Client: My starting design is an 83-residue minibinder against a DUF7668 domain-containing protein from Capnocytophaga.

Target: MDLHINDFKPLIEELVSNISSNNYNAILEKDQYGRTNIEDIKRIVSEYNHTITVLPNNAFKEASVYYIEKVKRLDIYIPLWTIEEGRSDLVLFLSGYIINCVPKIEINDLLVY

Starting binder: SEEEFERIERIHRALNEILDELLINGTDEELIEAFRRIVEEFKEETSPRVRRAYIRILKQFRAIAKQNGFDTEGLQELIRELE

Backbone model:
């Protein structure tokens, strides 16, 4: 009934892998930019000027998760990691939905804390 | 610090909640008024990190509002007051 971050974990891992490998077209092909766009995400990543990695095993323990019952949406804040820092000041704000029994995610913001 | 990150996240959640609601059914004036209330709540913020982060958040949200057809001159003025 309720949504859980585990419903979206493989999608989130893939999204971060695509960001970390500069595969911005894959994010577009999966329709995952939401209210953001390729130019803005690329700019934020470039300006941060550190090397984003895939999420480590413990990354999901650091996530903040909020279920919005009214619209059946899971809002997720998950920090990103970089080679230089470990846990970085970058935080990916995502929304997750189940549409026709298919989980989907999209980016709402890429934040610098 | 973890406390600063929690404060930044709380500010972002409050502003995002307003944005979500008002982009669908709101006016420029309602958006500006709601954002001003949140800013007033945090005007005593002393952490330079938290302050810089919420100014960045306001700038990002102004850009989103502008993309969605809002007149954002009032939001731009609000941001200028904080800088």

How does it sit?

Consultant: Every structure and outcome here is computed rather than measured. Binder helix 1 lies across the target's strands, where its Glu9 and His12 form hydrogen bonds among aromatic side chains. Helix 3 adds Arg49, paired with target Asp89. Each variant alters the template, meaning the best binder so far.

Client: Is histidine in place of Arg56 expected to enhance or reduce affinity?

Consultant: It is expected to reduce it. This helix 3 arginine rests against target Val112 and hydrogen-bonds to its backbone. Histidine holds no lasting contact, probably for lack of reach.

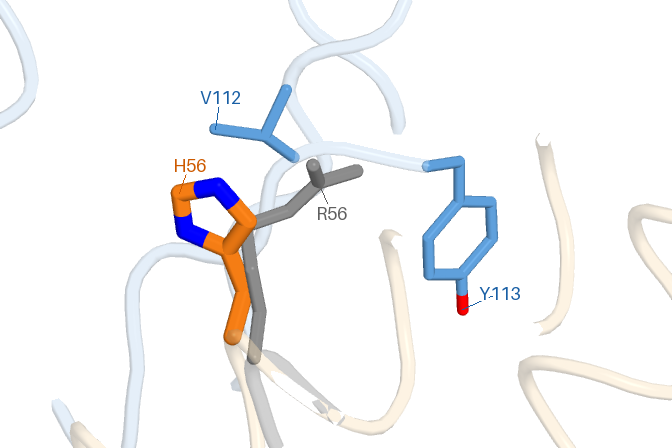
Histidine (orange) in place of binder Arg56 (gray), with target Val112 and Tyr113 (blue). These views use one predicted model apiece and draw its polar contacts as dashes; the description keeps to bonds found in a majority of the models.

Client: Does glutamate in place of His12 make a weaker binder?

Consultant: Yes, a far weaker one is predicted. Histidine hydrogen-bonds to target Tyr77 and Asp109 and nestles against Phe93 and Leu111. The variant has no reliable placement, plausibly because a negative charge suits neither that acid nor the hydrophobic surroundings.

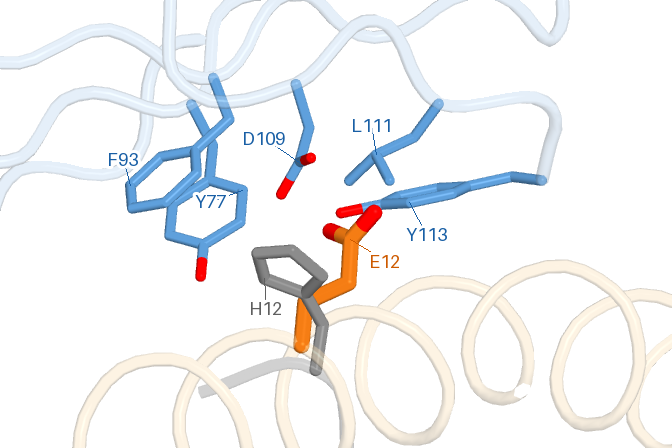
Glutamate in place of His12, overlaid on the template's pose, with target Tyr77, Phe93 and Asp109.

Client: Explain what leucine in place of Glu9 does.

Consultant: It greatly impairs predicted binding. Glutamate hydrogen-bonds to target Ser64, Tyr66 and Tyr113. Leucine lies against target Tyr66 and Tyr77, but that packing apparently cannot replace the polar bonds.

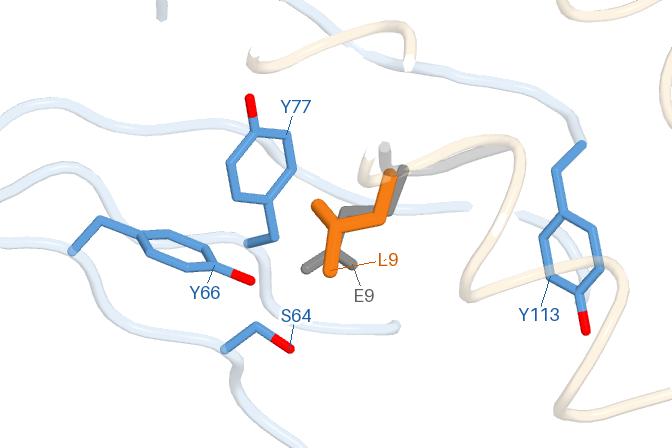
Leucine in place of Glu9, with target Ser64, Tyr66, Tyr77 and Tyr113.

Client: Is the effect of tyrosine in place of Ile57 positive, negative or null?

Consultant: Strongly negative, as modelled. Isoleucine, on helix 3, only grazes target Leu111. Tyrosine presses against it and bonds to the target's Val112 backbone, but binder Ile64 leaves target Arg35. The larger ring may displace the helix.

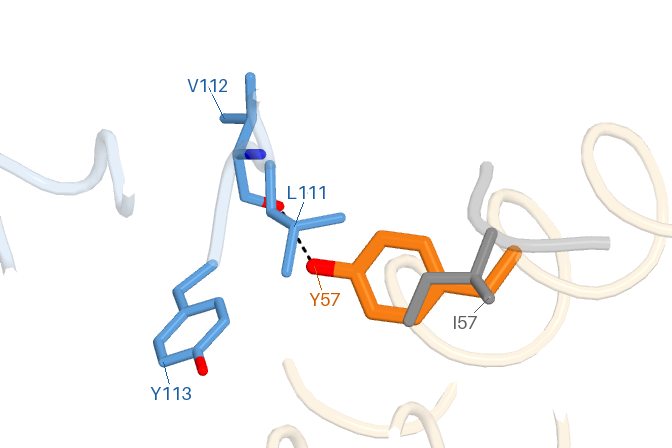
Tyrosine in place of Ile57, with target Leu111, Val112 and Tyr113.

Client: Does arginine in place of Gln67 make the binder stick better?

Consultant: Yes, predicted binding improves. Glutamine has no stable partner, whereas the longer, positive arginine reaches from helix 3 to form a salt bridge with target Asp40. Binder Arg49 stops leaning on target Tyr113, apparently a lesser cost. This becomes the template.

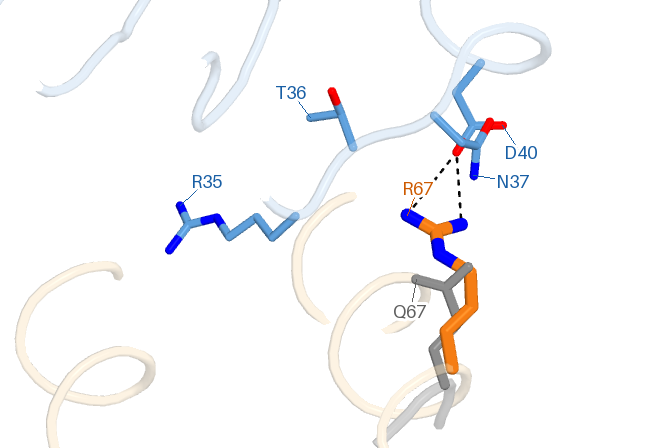
Arginine in place of Gln67, with target Arg35, Asn37 and Asp40.

Client: Should leucine in place of Arg49 raise or lower affinity?

Consultant: It is expected to lower it sharply. The salt bridge to target Asp89 disappears, and the uncharged leucine finds no substitute partner.

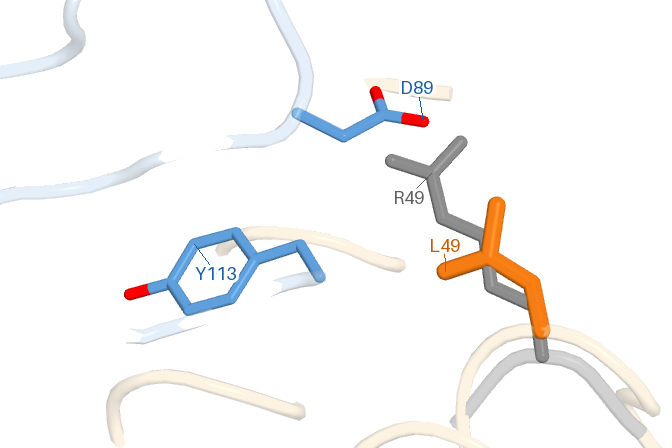
Leucine in place of Arg49, with target Asp89 and Tyr113.

Client: I wonder whether serine in place of Ile8 weakens binding.

Consultant: Yes, predicted binding is much weaker. Both residues touch target Tyr113 from helix 1, so the contacts alone don't explain it. Small, polar serine may cover the ring less well.

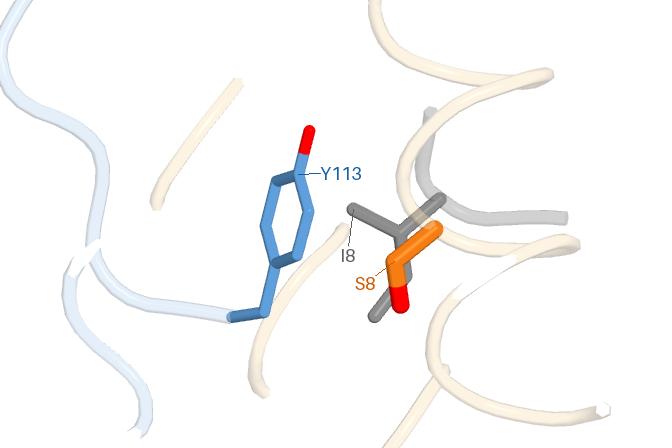
Serine in place of Ile8, with target Tyr113.

Client: Explain the combined effect of methionine in place of Glu9, tyrosine in place of Asp20 and histidine in place of Ile57.

Consultant: They severely impair modelled binding. All three new residues touch the target, but methionine forfeits hydrogen bonds to target Ser64 and Tyr66, and tyrosine loses helix 1's salt bridge to target Arg73. No single change can be blamed.

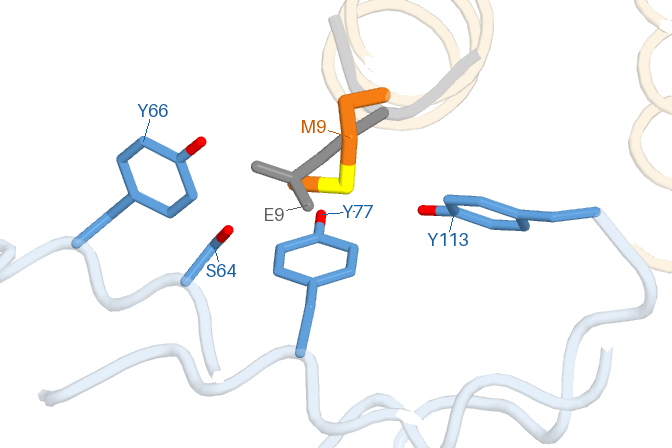
Methionine in place of Glu9, with target Ser64, Tyr66, Tyr77 and Tyr113.

Client: Is histidine in place of Gln60 positive, negative or neutral for affinity?

Consultant: Positive, by prediction. Histidine keeps this helix 3 position's hydrogen bond and packing with target Asp109 and adds a bond to the Asn108 backbone, perhaps because its ring offers two nitrogens. Binder Asp20 gains a salt bridge to target Arg35, while binder Arg56 trades target Val112 for Asp109. The change is carried forward.

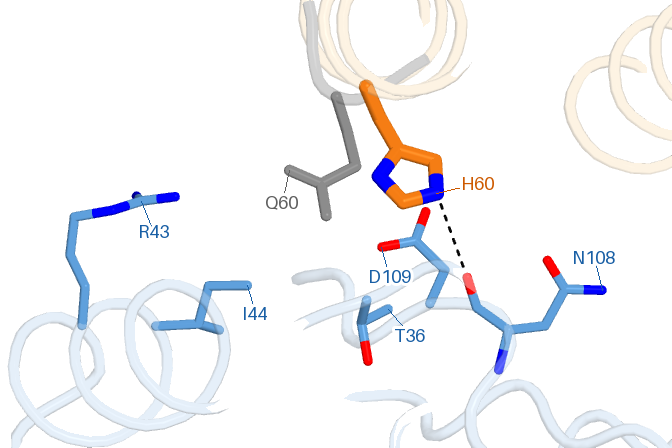
Histidine in place of Gln60, with target Thr36, Asn108 and Asp109.

Client: Does the binder hold better with glycine in place of Glu44, arginine in place of Ala63 and lysine in place of Leu78?

Consultant: Yes, computed binding improves. Their own contacts don't explain why: position 44, in a loop, and 78, on helix 4, have no steady partners, and the arginine sits near the similarly charged target Arg43. Elsewhere, binder Phe5 gains packing against target Pro79, Arg87 and Val91, while binder His12 and Arg56 lose some polar contacts. All three changes enter the template, their separate contributions unknown.

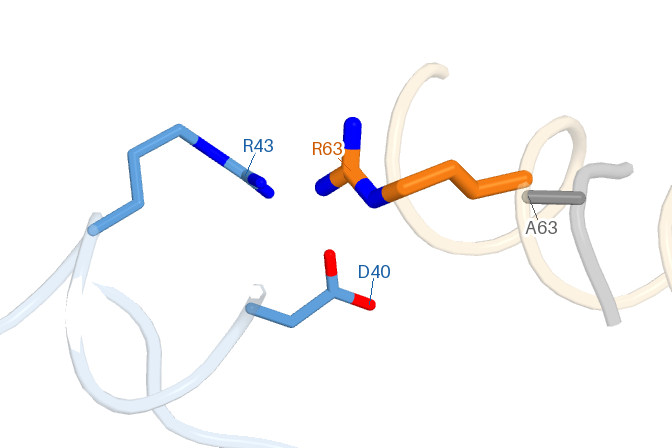
Arginine in place of Ala63, with target Asp40 and Arg43.

Client: Would aspartate in place of Glu2, lysine in place of Arg63 and glutamine in place of Ile64 enhance or reduce affinity?

Consultant: Together they are expected to reduce it. Lysine pairs with target Asp40 and glutamine bonds to the target's Arg35 backbone. However, the shorter aspartate loses helix 1's salt bridge to target Arg87, and binder Leu19 leaves target Arg35. The losses may outweigh the gains.

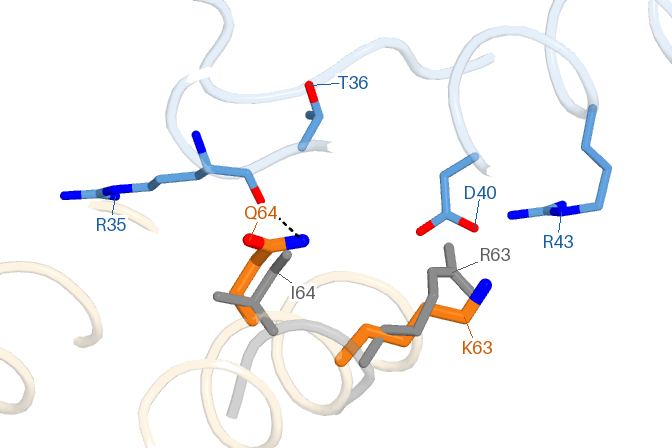
Lysine in place of Arg63 and glutamine in place of Ile64, with target Arg35, Asp40 and Arg43.

Client: Is the binder weaker with valine in place of Arg49?

Consultant: Yes, far weaker in the prediction. Valine cannot pair with target Asp89 and only brushes Tyr113. As with leucine, the missing charge and reach probably matter.

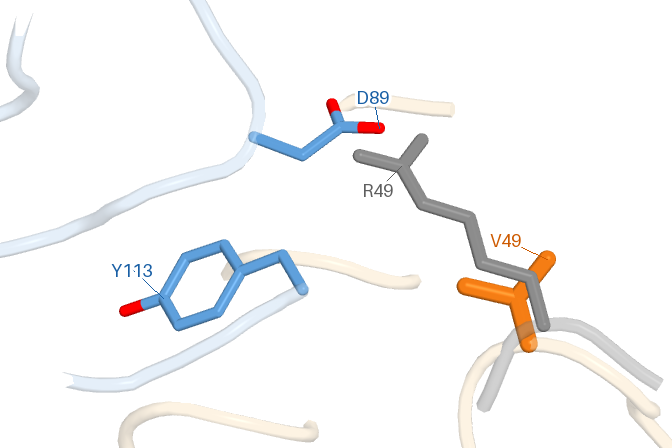
Valine in place of Arg49, with target Asp89 and Tyr113.

Client: Describe what glutamine in place of Ala53 does.

Consultant: It greatly impairs predicted binding. Alanine, on helix 3, sits against target Tyr113. Glutamine keeps that contact and adds packing and a backbone bond with target Val112, yet binder Glu2 and Phe5 both lose target Arg87. Extra bulk may shift the binder.

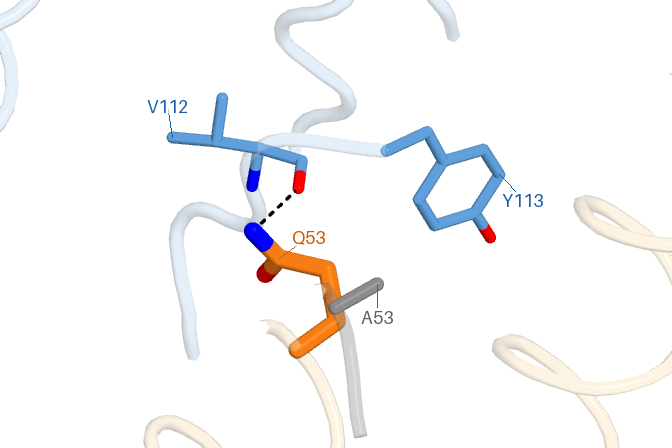
Glutamine in place of Ala53, with target Val112 and Tyr113.

Client: Is the effect of lysine in place of Glu9 positive, negative or null?

Consultant: Strongly negative, as computed. Lysine still bonds to target Ser64 but loses the bond to Tyr66. Leucine and methionine lose it too, suggesting that these hydroxyls favor a carboxylate able to accept bonds from both.

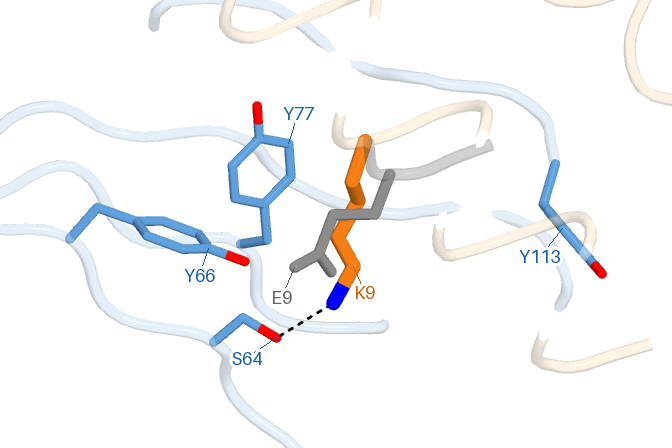
Lysine in place of Glu9, with target Ser64, Tyr66, Tyr77 and Tyr113.

Client: Does binding improve with aspartate in place of Phe5, isoleucine in place of His12 and valine in place of Ala53?

Consultant: No, predicted binding is far worse. All three original residues touch target Tyr113, and the variant finds no convincing binding position. Lost aromatic packing and histidine hydrogen bonds could both contribute.

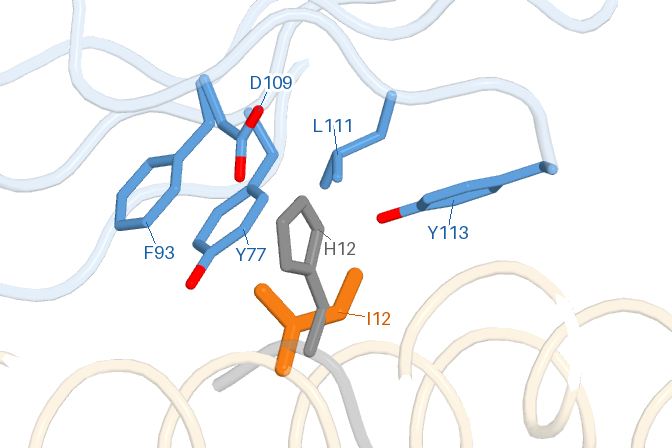
Isoleucine in place of His12, with target Tyr77, Phe93, Asp109 and Tyr113.

Client: Is leucine in place of Ile8 likely to enhance or reduce affinity?

Consultant: It is expected to reduce it. Leucine still meets target Tyr113, but binder Phe5 loses target Arg87 and binder Arg56 loses target Leu111. Since serine also fares poorly, isoleucine's shape may matter alongside its hydrophobicity.

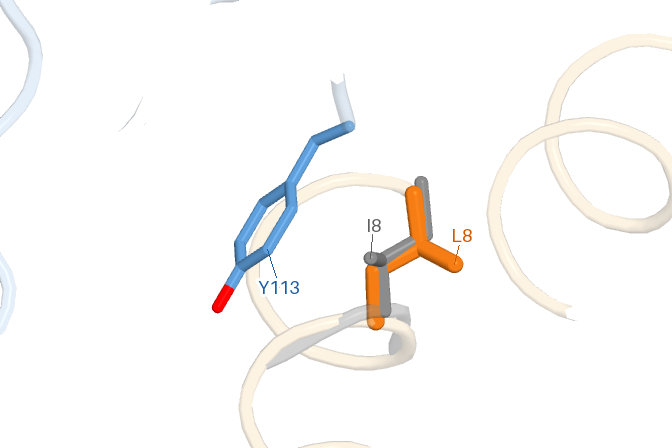
Leucine in place of Ile8, with target Tyr113.

Client: Would phenylalanine in place of His12 weaken the binder?

Consultant: Yes, greatly, as modelled. Phenylalanine still lies against target Tyr77, Phe93 and Asp109 but cannot make histidine's hydrogen bonds to Asp109 and Tyr113. A ring alone seems insufficient.

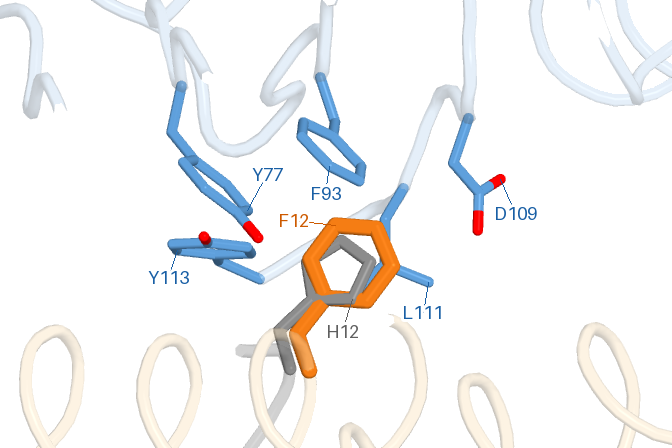
Phenylalanine in place of His12, with target Tyr77, Phe93, Asp109 and Tyr113.

Client: Explain what valine in place of Ile64 does.

Consultant: It leaves predicted binding about the same. Both branched side chains rest on target Arg35, so the extra carbon appears dispensable. The template keeps isoleucine.

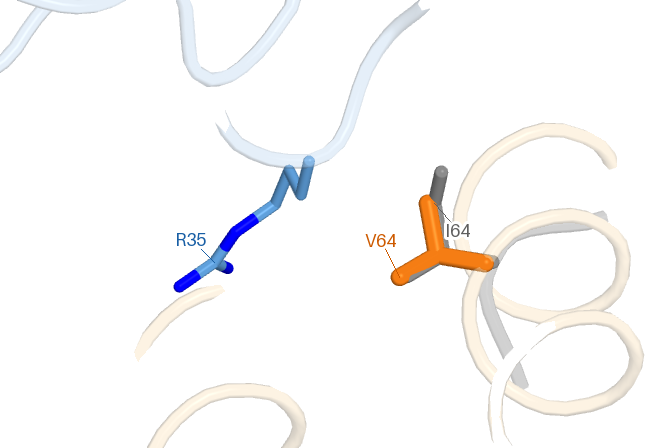
Valine in place of Ile64, with target Arg35.

Client: Are threonine in place of Phe5, leucine in place of Glu17 and glutamine in place of Arg67 jointly positive, negative or neutral?

Consultant: Strongly negative, by prediction. Threonine merely skims the patch that phenylalanine covers, and glutamine turns the salt bridge with target Asp40 into a hydrogen bond. Position 17, on helix 1, has no lasting contact either way. The individual costs cannot be separated.

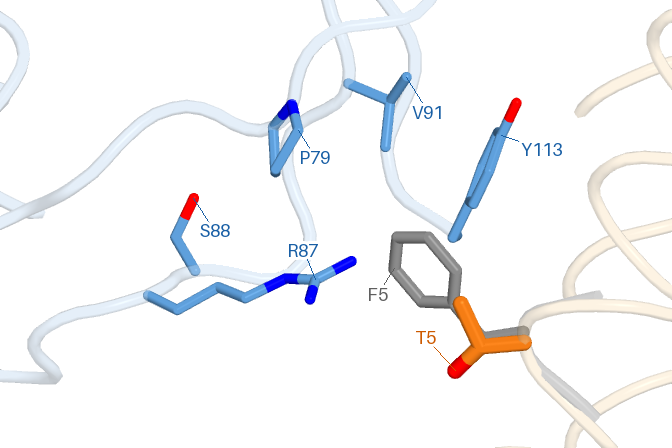
Threonine in place of Phe5, with target Pro79, Arg87, Val91 and Tyr113.

Client: Which design is best overall?

Consultant: The one carrying Gly44, His60, Arg63, Arg67 and Lys78. It is predicted to bind far better than the start, with a confidently modelled interface.

Final binder: SEEEFERIERIHRALNEILDELLINGTDEELIEAFRRIVEEFKGETSPRVRRAYIRILKHFRRIAKRNGFDTEGLQEKIRELE

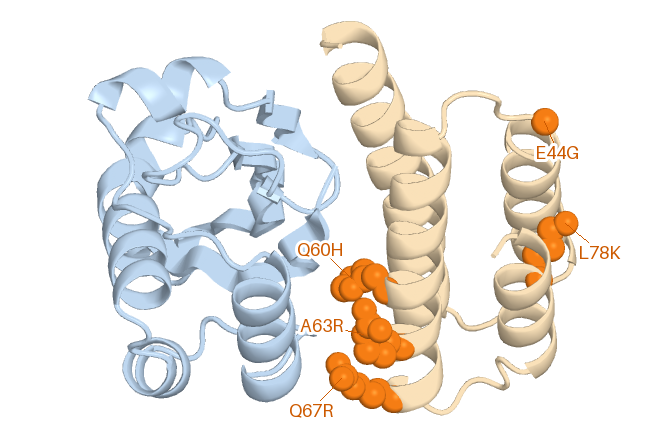
The final complex, with the target pale blue, the binder pale orange and side chains that differ from the start as orange spheres.

Client: What does this target want from a binder?

Consultant: On helix 1, the predictions favor glutamate at 9 for target Ser64 and Tyr66, histidine at 12 for both packing and hydrogen bonds around target Asp109, and isoleucine at 8 against target Tyr113. Phenylalanine at 5 looks useful, though it is only replaced alongside other changes.

On helix 3, they favor arginines at 49 and 67 for target Asp89 and Asp40, arginine at 56 near target Val112, and histidine at 60 for target Asn108 and Asp109. Position 64 accepts isoleucine or valine. They disfavor trading the polar anchors for hydrophobic residues, and adding bulk at 53 or 57, even when it brings a new hydrogen bond.